The target is a bacterial ABM domain-containing protein.

Target sequence: MSGVTLTGTLTCATTGEAALVRRLLPAHIAASRAEPGCLRFDVTPRACGRVWDVSEEFTCADAFDAHQRRTQASLWGSATAHITRAFTRSEGPAG

Starting design, a minibinder of 64 residues: QSEEERERERELYLRMLRTIEEAIEFLERQGFDDPEIYRILMEIYRTIREAYEERNGLKPDFHT

Predicted structure:
Amino acid sequence: MSGVTLTGTLTCATTGEAALVRRLLPAHIAASRAEPGCLRFDVTPRACGRVWDVSEEFTCADAFDAHQRRTQASLWGSATAHITRAFTRSEGPAG
Amino acid sequence: QSEEERERERELYLRMLRTIEEAIEFLERQGFDDPEIYRILMEIYRTIREAYEERNGLKPDFHT
Repeated sequence: MSGVTLTGTLTCATTGEAALVRRLLPAHIAASRAEPGCLRFDVTPRACGRVWDVSEEFTCADAFDAHQRRTQASLWGSATAHITRAFTRSEGPAG
Repeated sequence: QSEEERERERELYLRMLRTIEEAIEFLERQGFDDPEIYRILMEIYRTIREAYEERNGLKPDFHT
């Protein structure tokens, strides 16, 4: 089984989009970290306040797929799907 | 429904969404701290965003 790593950025085009992210992100982080197979879930703001650095790791593709399904159904997913993401996914030995 | 009418409708949806974003930002700047009001605003926002995306055939990618 291959683990999944996701890294990149979430970039808000406006301060209004940044306000959405600030409001919704804490619950999303907590829920993601509680998911089976989540090894790491870090979403950290840059000093500018409109860009977040994203670093995630899951034990396998099935765990990552489950995370994505929960995310799509969540308030976070619905309210922030339009916000620009630039992610790189990689796979490799879990652990 | 004409293409011009559809375009006008899209603009109204986007204006509603931007207005809610700005309201949330404004309340934050004022130090407003009522979690239930923020929750209500975000649920209205989600509902409008989902309707906008469905009417325009937009499907967001699954991701974090």

Every verdict on binding here, like every structure, comes from a computed prediction and not from a measurement.

## Design 1: I24->V and R49->W

Binder I24, in the first helix, only grazes target A19, L20 and R23. Binder R49, in the second helix, lies against target H82 and hydrogen-bonds to it. With both swapped, the design ranks far worse than the start, which remains the baseline, the best design so far on which each new one is built. The model cannot place this variant with confidence. A rigid tryptophan may be unable to reproduce arginine's hydrogen bond, though the shorter valine could also contribute.

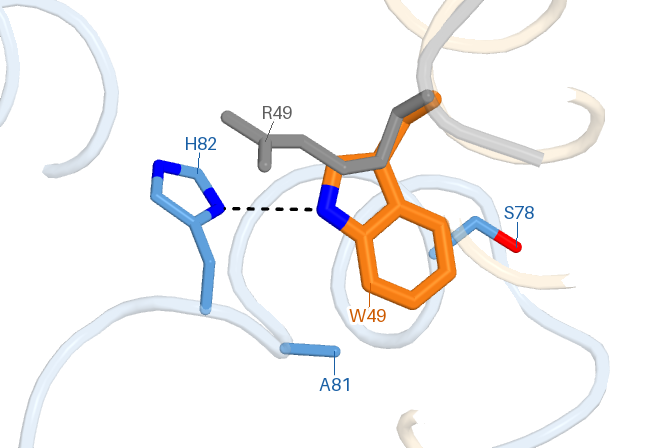
R49->W is shown near target S78, A81 and H82, with the old side chain gray, the new one orange and target residues blue. Throughout, dashed lines are the polar contacts of just the one model drawn; the text goes by what most predictions agree on, which may be fewer bonds.

## Design 2: R46->H and R49->Y

Two binder arginines a helical turn apart become rings: R46, which rests on target L75 and S78, and R49, the partner of target H82. The result is a much poorer predicted binder and is dropped. No reliable complex emerges. Perhaps this surface needs long, flexible side chains, but the two swaps cannot be judged separately.

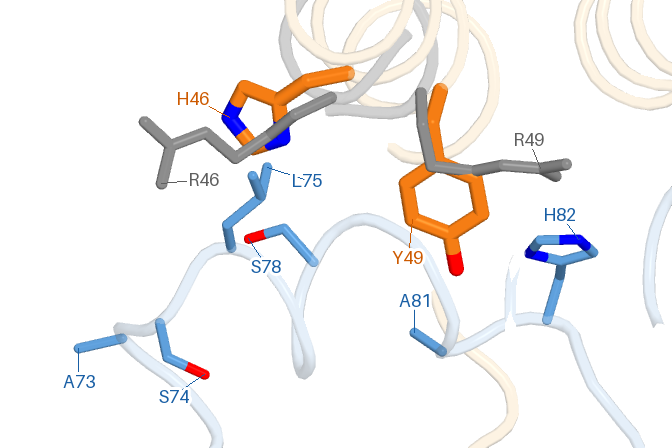
R46->H and R49->Y are shown near target L75, S78, A81 and H82.

## Design 3: E25->Q

Binder E25, in the first helix, hydrogen-bonds to target T15 and touches both T15 and A19. Glutamine keeps its shape but removes its charge. This swap is predicted to be strongly deleterious and is not kept. Q25 makes the same contacts, so they do not explain the drop. The negative charge itself may matter, since electrostatic attraction reaches beyond direct contact.

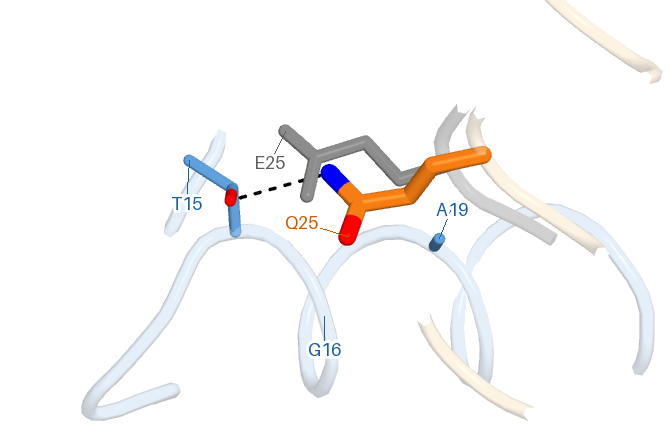
E25->Q is shown with target T15, G16 and A19.

## Design 4: F32->M

Binder F32 sits in the loop between the helices and has no consistent target contact. With methionine there, the design ranks worse, and the baseline stands. M32 brushes target R23, while binder E21 loses contact with target L20. One possibility is that the aromatic ring helps hold the binder's helices in position.

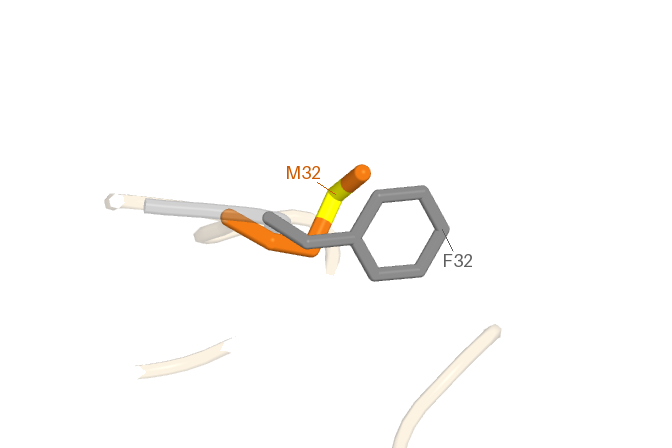
F32->M is shown with no target residue close enough to draw.

## Design 5: E28->M and Y45->I

Binder E28, in the first helix, forms salt bridges with target R22 and R23. Binder Y45, in the second, nestles against target L20, A79 and H82 and hydrogen-bonds to that histidine. The double swap is far less likely to bind, by the model, and is discarded. Its placement on the target is uncertain. Methionine cannot form salt bridges, and isoleucine lacks tyrosine's reach and hydroxyl, so either loss could be responsible.

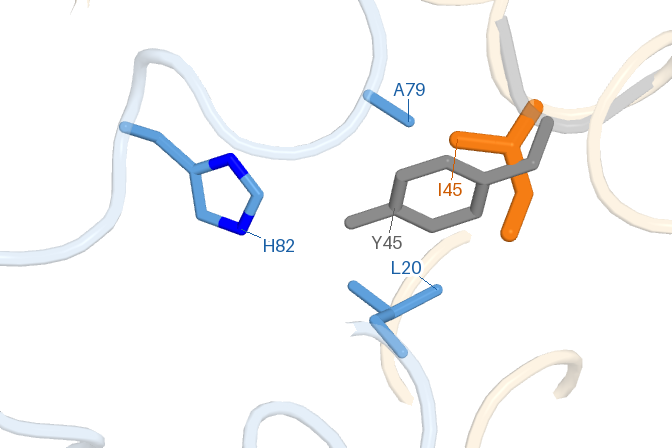
Y45->I is shown near target L20, A79 and H82, with the variant laid onto the earlier design's pose.

## Design 6: R39->Q

Binder R39, in the second helix, has no regular partner on the target. Swapping it for neutral glutamine is predicted to be beneficial, and this design becomes the baseline. Q39 only skims target L75, and binder E21 loses its contact with target L20, so the contacts offer little explanation. Removing a positive charge may ease the approach to a target surface that carries R22 and R23.

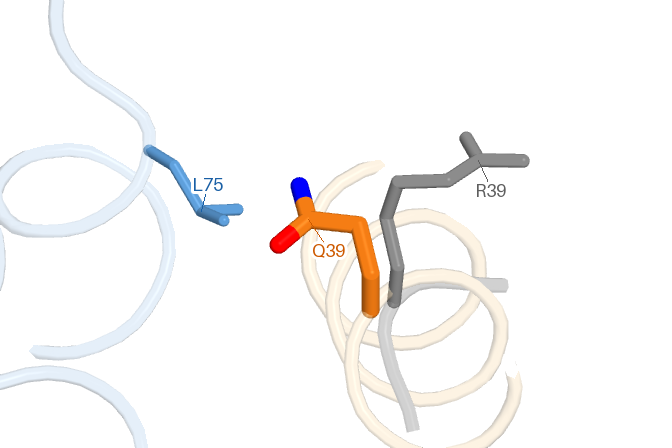
R39->Q is shown beside target L75.

## Design 7: Y45->F and R46->M

Binder Y45 contacts target L20, A79 and H82, and its neighbor R46 lies along target L75 and S78. Both swaps keep much of the bulk while removing a polar tip. The design is predicted to bind far more weakly than the baseline and is set aside. The model finds no convincing arrangement for it. Losing tyrosine's hydrogen bond to target H82 is a plausible cause, as is losing arginine's charge.

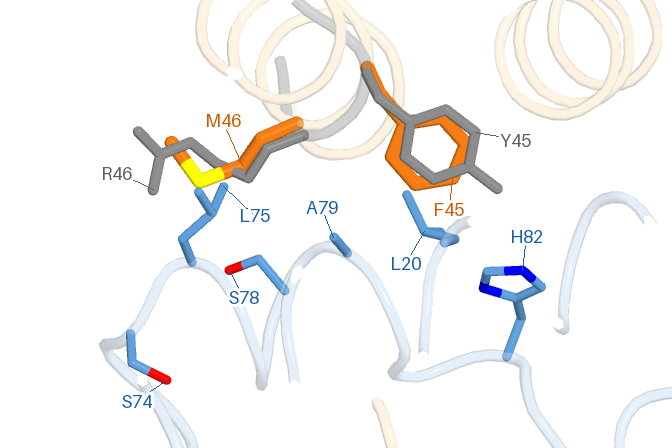
Y45->F and R46->M are shown with target L20, L75, S78, A79 and H82.

## Design 8: I24->F and F62->L

In the current baseline, binder I24 touches target A19 and R23, and F62, in the binder's C-terminal tail, leans on target F87. Together the swaps give a poorer predicted binder, and neither is kept.

F24 now meets target L20, while L62 touches target F64 and F87 and makes a backbone hydrogen bond to R85. Elsewhere, binder E21, D33 and H63 gain polar contacts with target H82, R23 and Q68, respectively, but binder Y45 stops packing against H82. The larger ring at position 24 may disturb the fit around Y45, although the tail swap could matter too. New contacts do not guarantee a better prediction.

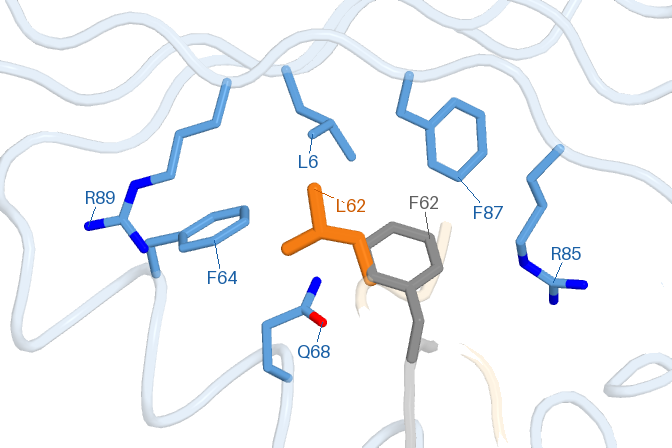
F62->L is shown among target L6, F64, R85 and F87.

## Design 9: M42->L and T64->N

Binder M42, in the second helix, covers target L20, L24 and L75. T64, at the binder's C terminus, touches target L6, E56 and F87 and makes backbone hydrogen bonds to W76 and R85. This design is predicted to bind more tightly, so both swaps join Q39 in the baseline.

L42 retains only target L24, while binder E21 regains target L20. N64 makes backbone hydrogen bonds to target H28 and H67, hydrogen-bonds to R85 and rests on F87. The gain might come from a less flexible side chain at 42, a better anchored tail, or both.

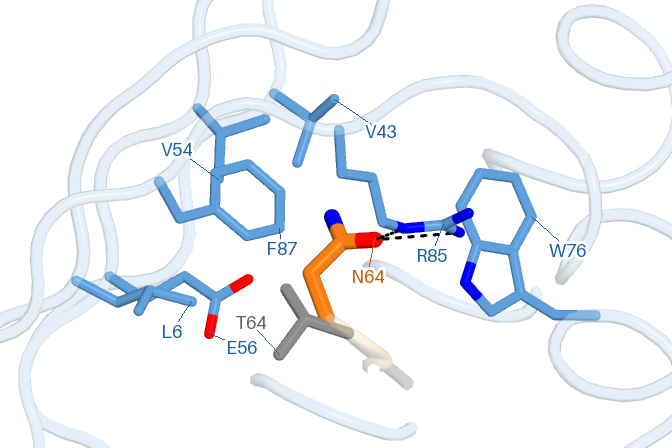
T64->N is shown with target L6, E56, W76, R85 and F87.

## Design 10: Y38->K and F62->K

Lysines replace two binder aromatics: Y38, which lies against target R23 from the second helix, and F62, now against target L6 and F87. The design ranks far worse and is dropped. There is no trustworthy complex to inspect. Charge repulsion is a reasonable guess, since K38 would sit near target R23 and K62 near target R85 and R89, and lost aromatic packing may add to it.

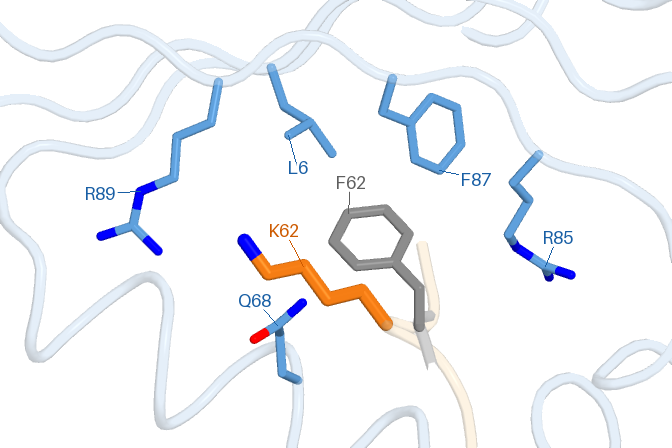
F62->K is shown near target L6, R85, F87 and R89.

## Design 11: E28->K and R49->H

Binder E28 pairs with target R22 and R23, while binder R49 hydrogen-bonds to target H82. By the model, the variant is much less likely to bind, so the baseline holds. No binding geometry is predicted with confidence. Lysine probably turns attraction to the arginines into repulsion, and histidine may be too short to replace R49, but neither effect is isolated.

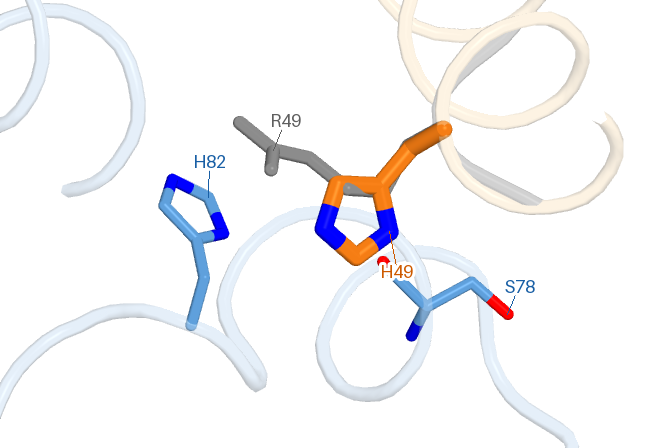
R49->H is shown near target S78 and H82, with the variant laid onto the earlier design's pose.

## Design 12: F62->E and H63->L

Both swaps fall in the binder's tail, where F62 touches target L6 and F87, and H63 touches target T71, Q72 and G77. The pair is predicted to be about neutral and is not carried forward. E62 makes only glancing contacts, including with target R85 and R89. L63 keeps histidine's partners and adds target A81, R85 and a backbone hydrogen bond to Q68. Either the ring at 62 is dispensable or the new interactions offset its loss.

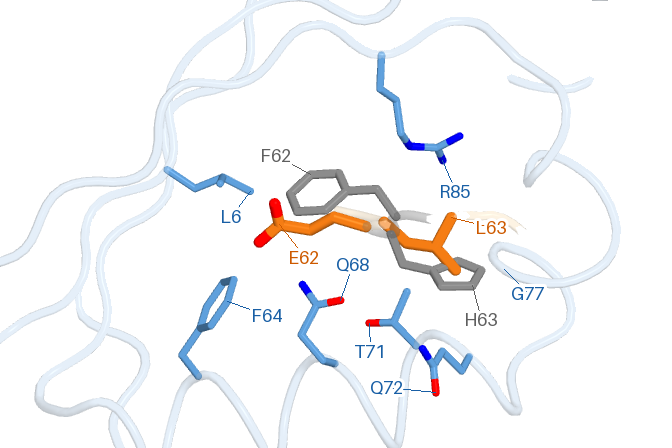
H63->L and F62->E are shown with target L6, Q68, T71, Q72, G77 and R85.

## Design 13: Y38->M and R49->M

Methionine replaces both binder Y38, which contacts target R23, and binder R49, which bonds to target H82. Predicted binding is far weaker, and the baseline is unchanged.

M38 still touches target R23, and M49 lies against target S78 and H82 without the hydrogen bond. The first helix's contacts shift too: binder E21 and E25 gain hydrogen bonds to target H82 and the G16 backbone, respectively, while E21 leaves target L20 and binder I24 leaves target R23. Packing alone may be insufficient at 49, though the missing ring at 38 is an alternative explanation.

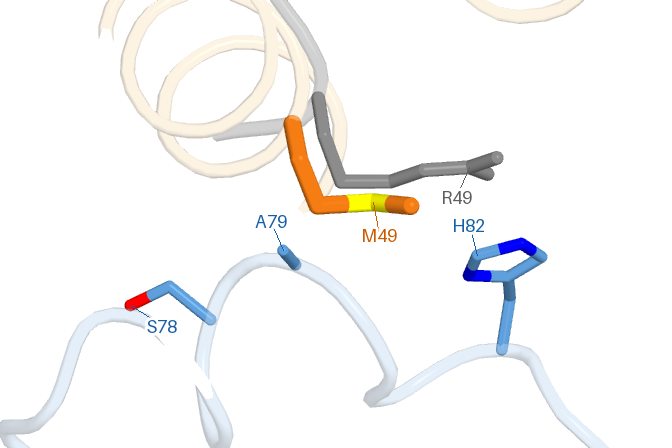
R49->M is shown beside target S78, A79 and H82.

## Design 14: N64->S

Binder N64 makes backbone hydrogen bonds to target H28 and H67, bonds to R85 and touches F87. With the smaller serine, the design ranks about the same, so asparagine stays. S64 keeps the backbone bond to target H28 and finds new hydrogen bonds to E56 and Q68. This region seems to offer a small polar residue alternative partners of similar value.

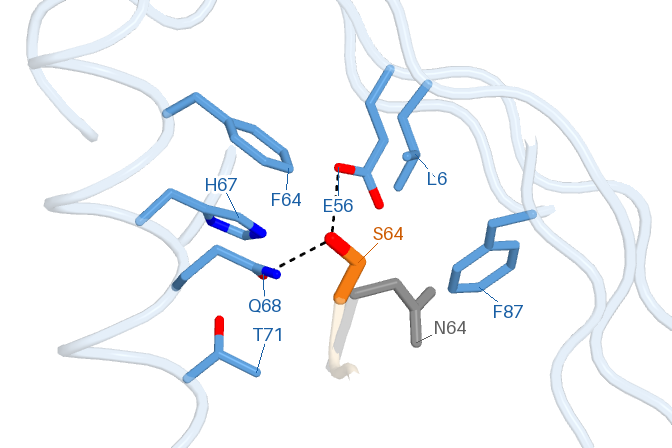
N64->S is shown with target E56, H67, Q68 and F87.

## Design 15: P35->E

Binder P35, early in the second helix, makes no lasting contact with the target. Glutamate here is predicted to be highly deleterious, and proline is retained. The model cannot settle on a complex, so contacts give no explanation. Proline restricts the backbone and often suits the start of a helix, so it may help set the binder's shape.

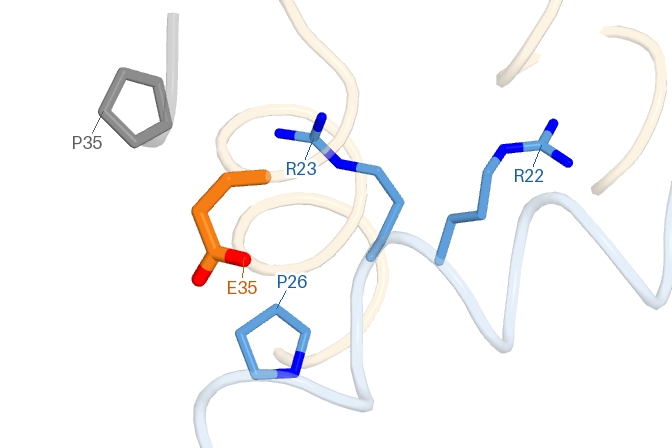
P35->E is shown near target R22, R23 and P26, with the variant laid onto the earlier design's pose.

## Design 16: H63->L

Binder H63, against target T71, Q72 and G77, now becomes leucine with F62 left in place. The design is about as likely to bind as the baseline, by the model, and the swap is not adopted. L63 preserves those contacts and adds target A81 and a backbone hydrogen bond to Q68. The site apparently accepts either side chain, which suggests that F62->E in design 12 also costs little.

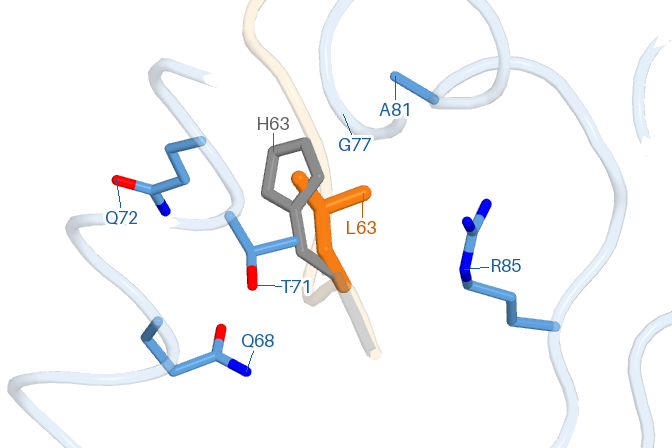
H63->L is shown among target Q68, T71, Q72, G77 and A81.

## Design 17: I24->Q and Y45->L

Binder I24 rests against target R23, and binder Y45 spans target L20, A79 and H82. These swaps yield a far poorer predicted binder and are discarded. The variant has no dependable placement. Leucine, like isoleucine and phenylalanine, cannot supply the side-chain hydrogen bond to target H82, which may explain their shared outcome. A polar glutamine at 24 could also weaken hydrophobic packing.

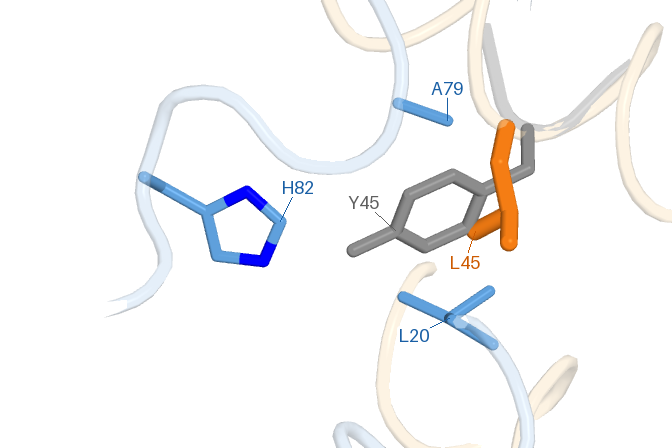
Y45->L is shown near target L20, A79 and H82, with the variant laid onto the earlier design's pose.

## Design 18: E21->H

Binder E21, in the first helix, lies against target G16 and L20. With histidine in its place, the design ranks far worse, so glutamate stays. The predicted complex is too uncertain to read. A ring may fit poorly so close to the target helix, or the lost negative charge may matter, as suspected for binder E25.

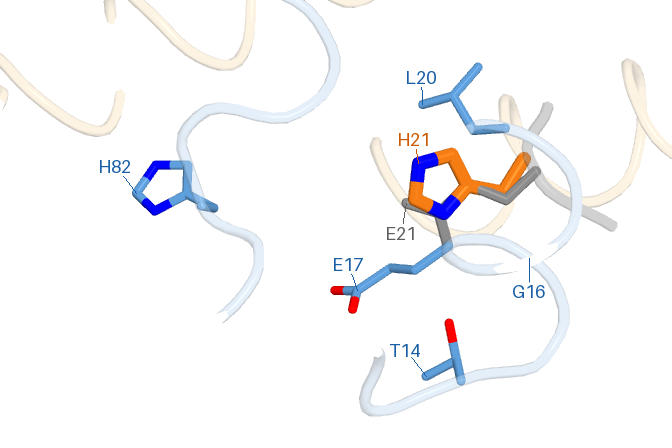
E21->H is shown with target G16, E17, L20 and H82.

## The best design

Design 9 is the best overall. It carries R39->Q, M42->L and T64->N, ranks far better than the start and has a confidently predicted interface.

Final sequence: QSEEERERERELYLRMLRTIEEAIEFLERQGFDDPEIYQILLEIYRTIREAYEERNGLKPDFHN

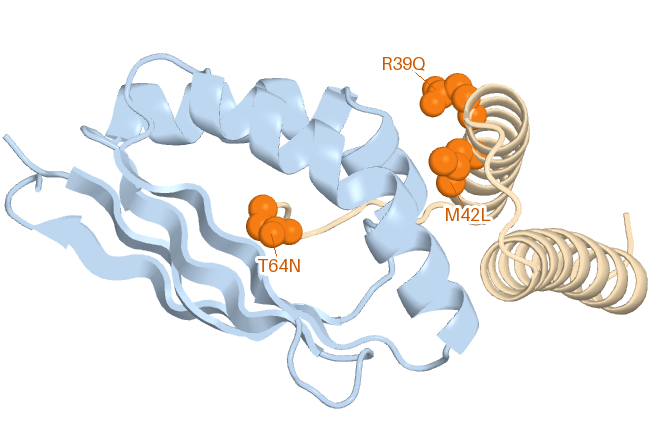
The whole final complex is shown with the target pale blue, the binder pale orange and the side chains that differ from the start as orange spheres.

## What this target wants

The predictions favor an acidic face on the binder's first helix: E21 against target G16 and L20, E25 bonded to target T15, and E28 paired with target R22 and R23. Single swaps support glutamate at 21 and 25, while the evidence for 28 comes from double swaps.

On the second helix, they favor side chains that both pack and hydrogen-bond, with Y45 and R49 converging on target H82. Every design replacing either ranks far worse, although each also carries another swap. Around them, binder Y38 lays a ring against target R23, L42 offers a hydrophobic side chain to target L24, and the long R46 reaches target L75 and S78. Binder E43 and E50 also contact that last patch but are untested. At binder position 39, neutral glutamine is preferred to arginine.

The binder's tail is more forgiving in the model, accepting asparagine or serine at 64, histidine or leucine at 63, and glutamate at 62 alongside that leucine. The predictions argue against removing the first helix's interface acids, adding positive charge near the target's arginines, or stripping the polar tips from binder Y45 and R49. They also favor keeping binder F32 and P35, which may support the fold despite having no consistent contact with the target.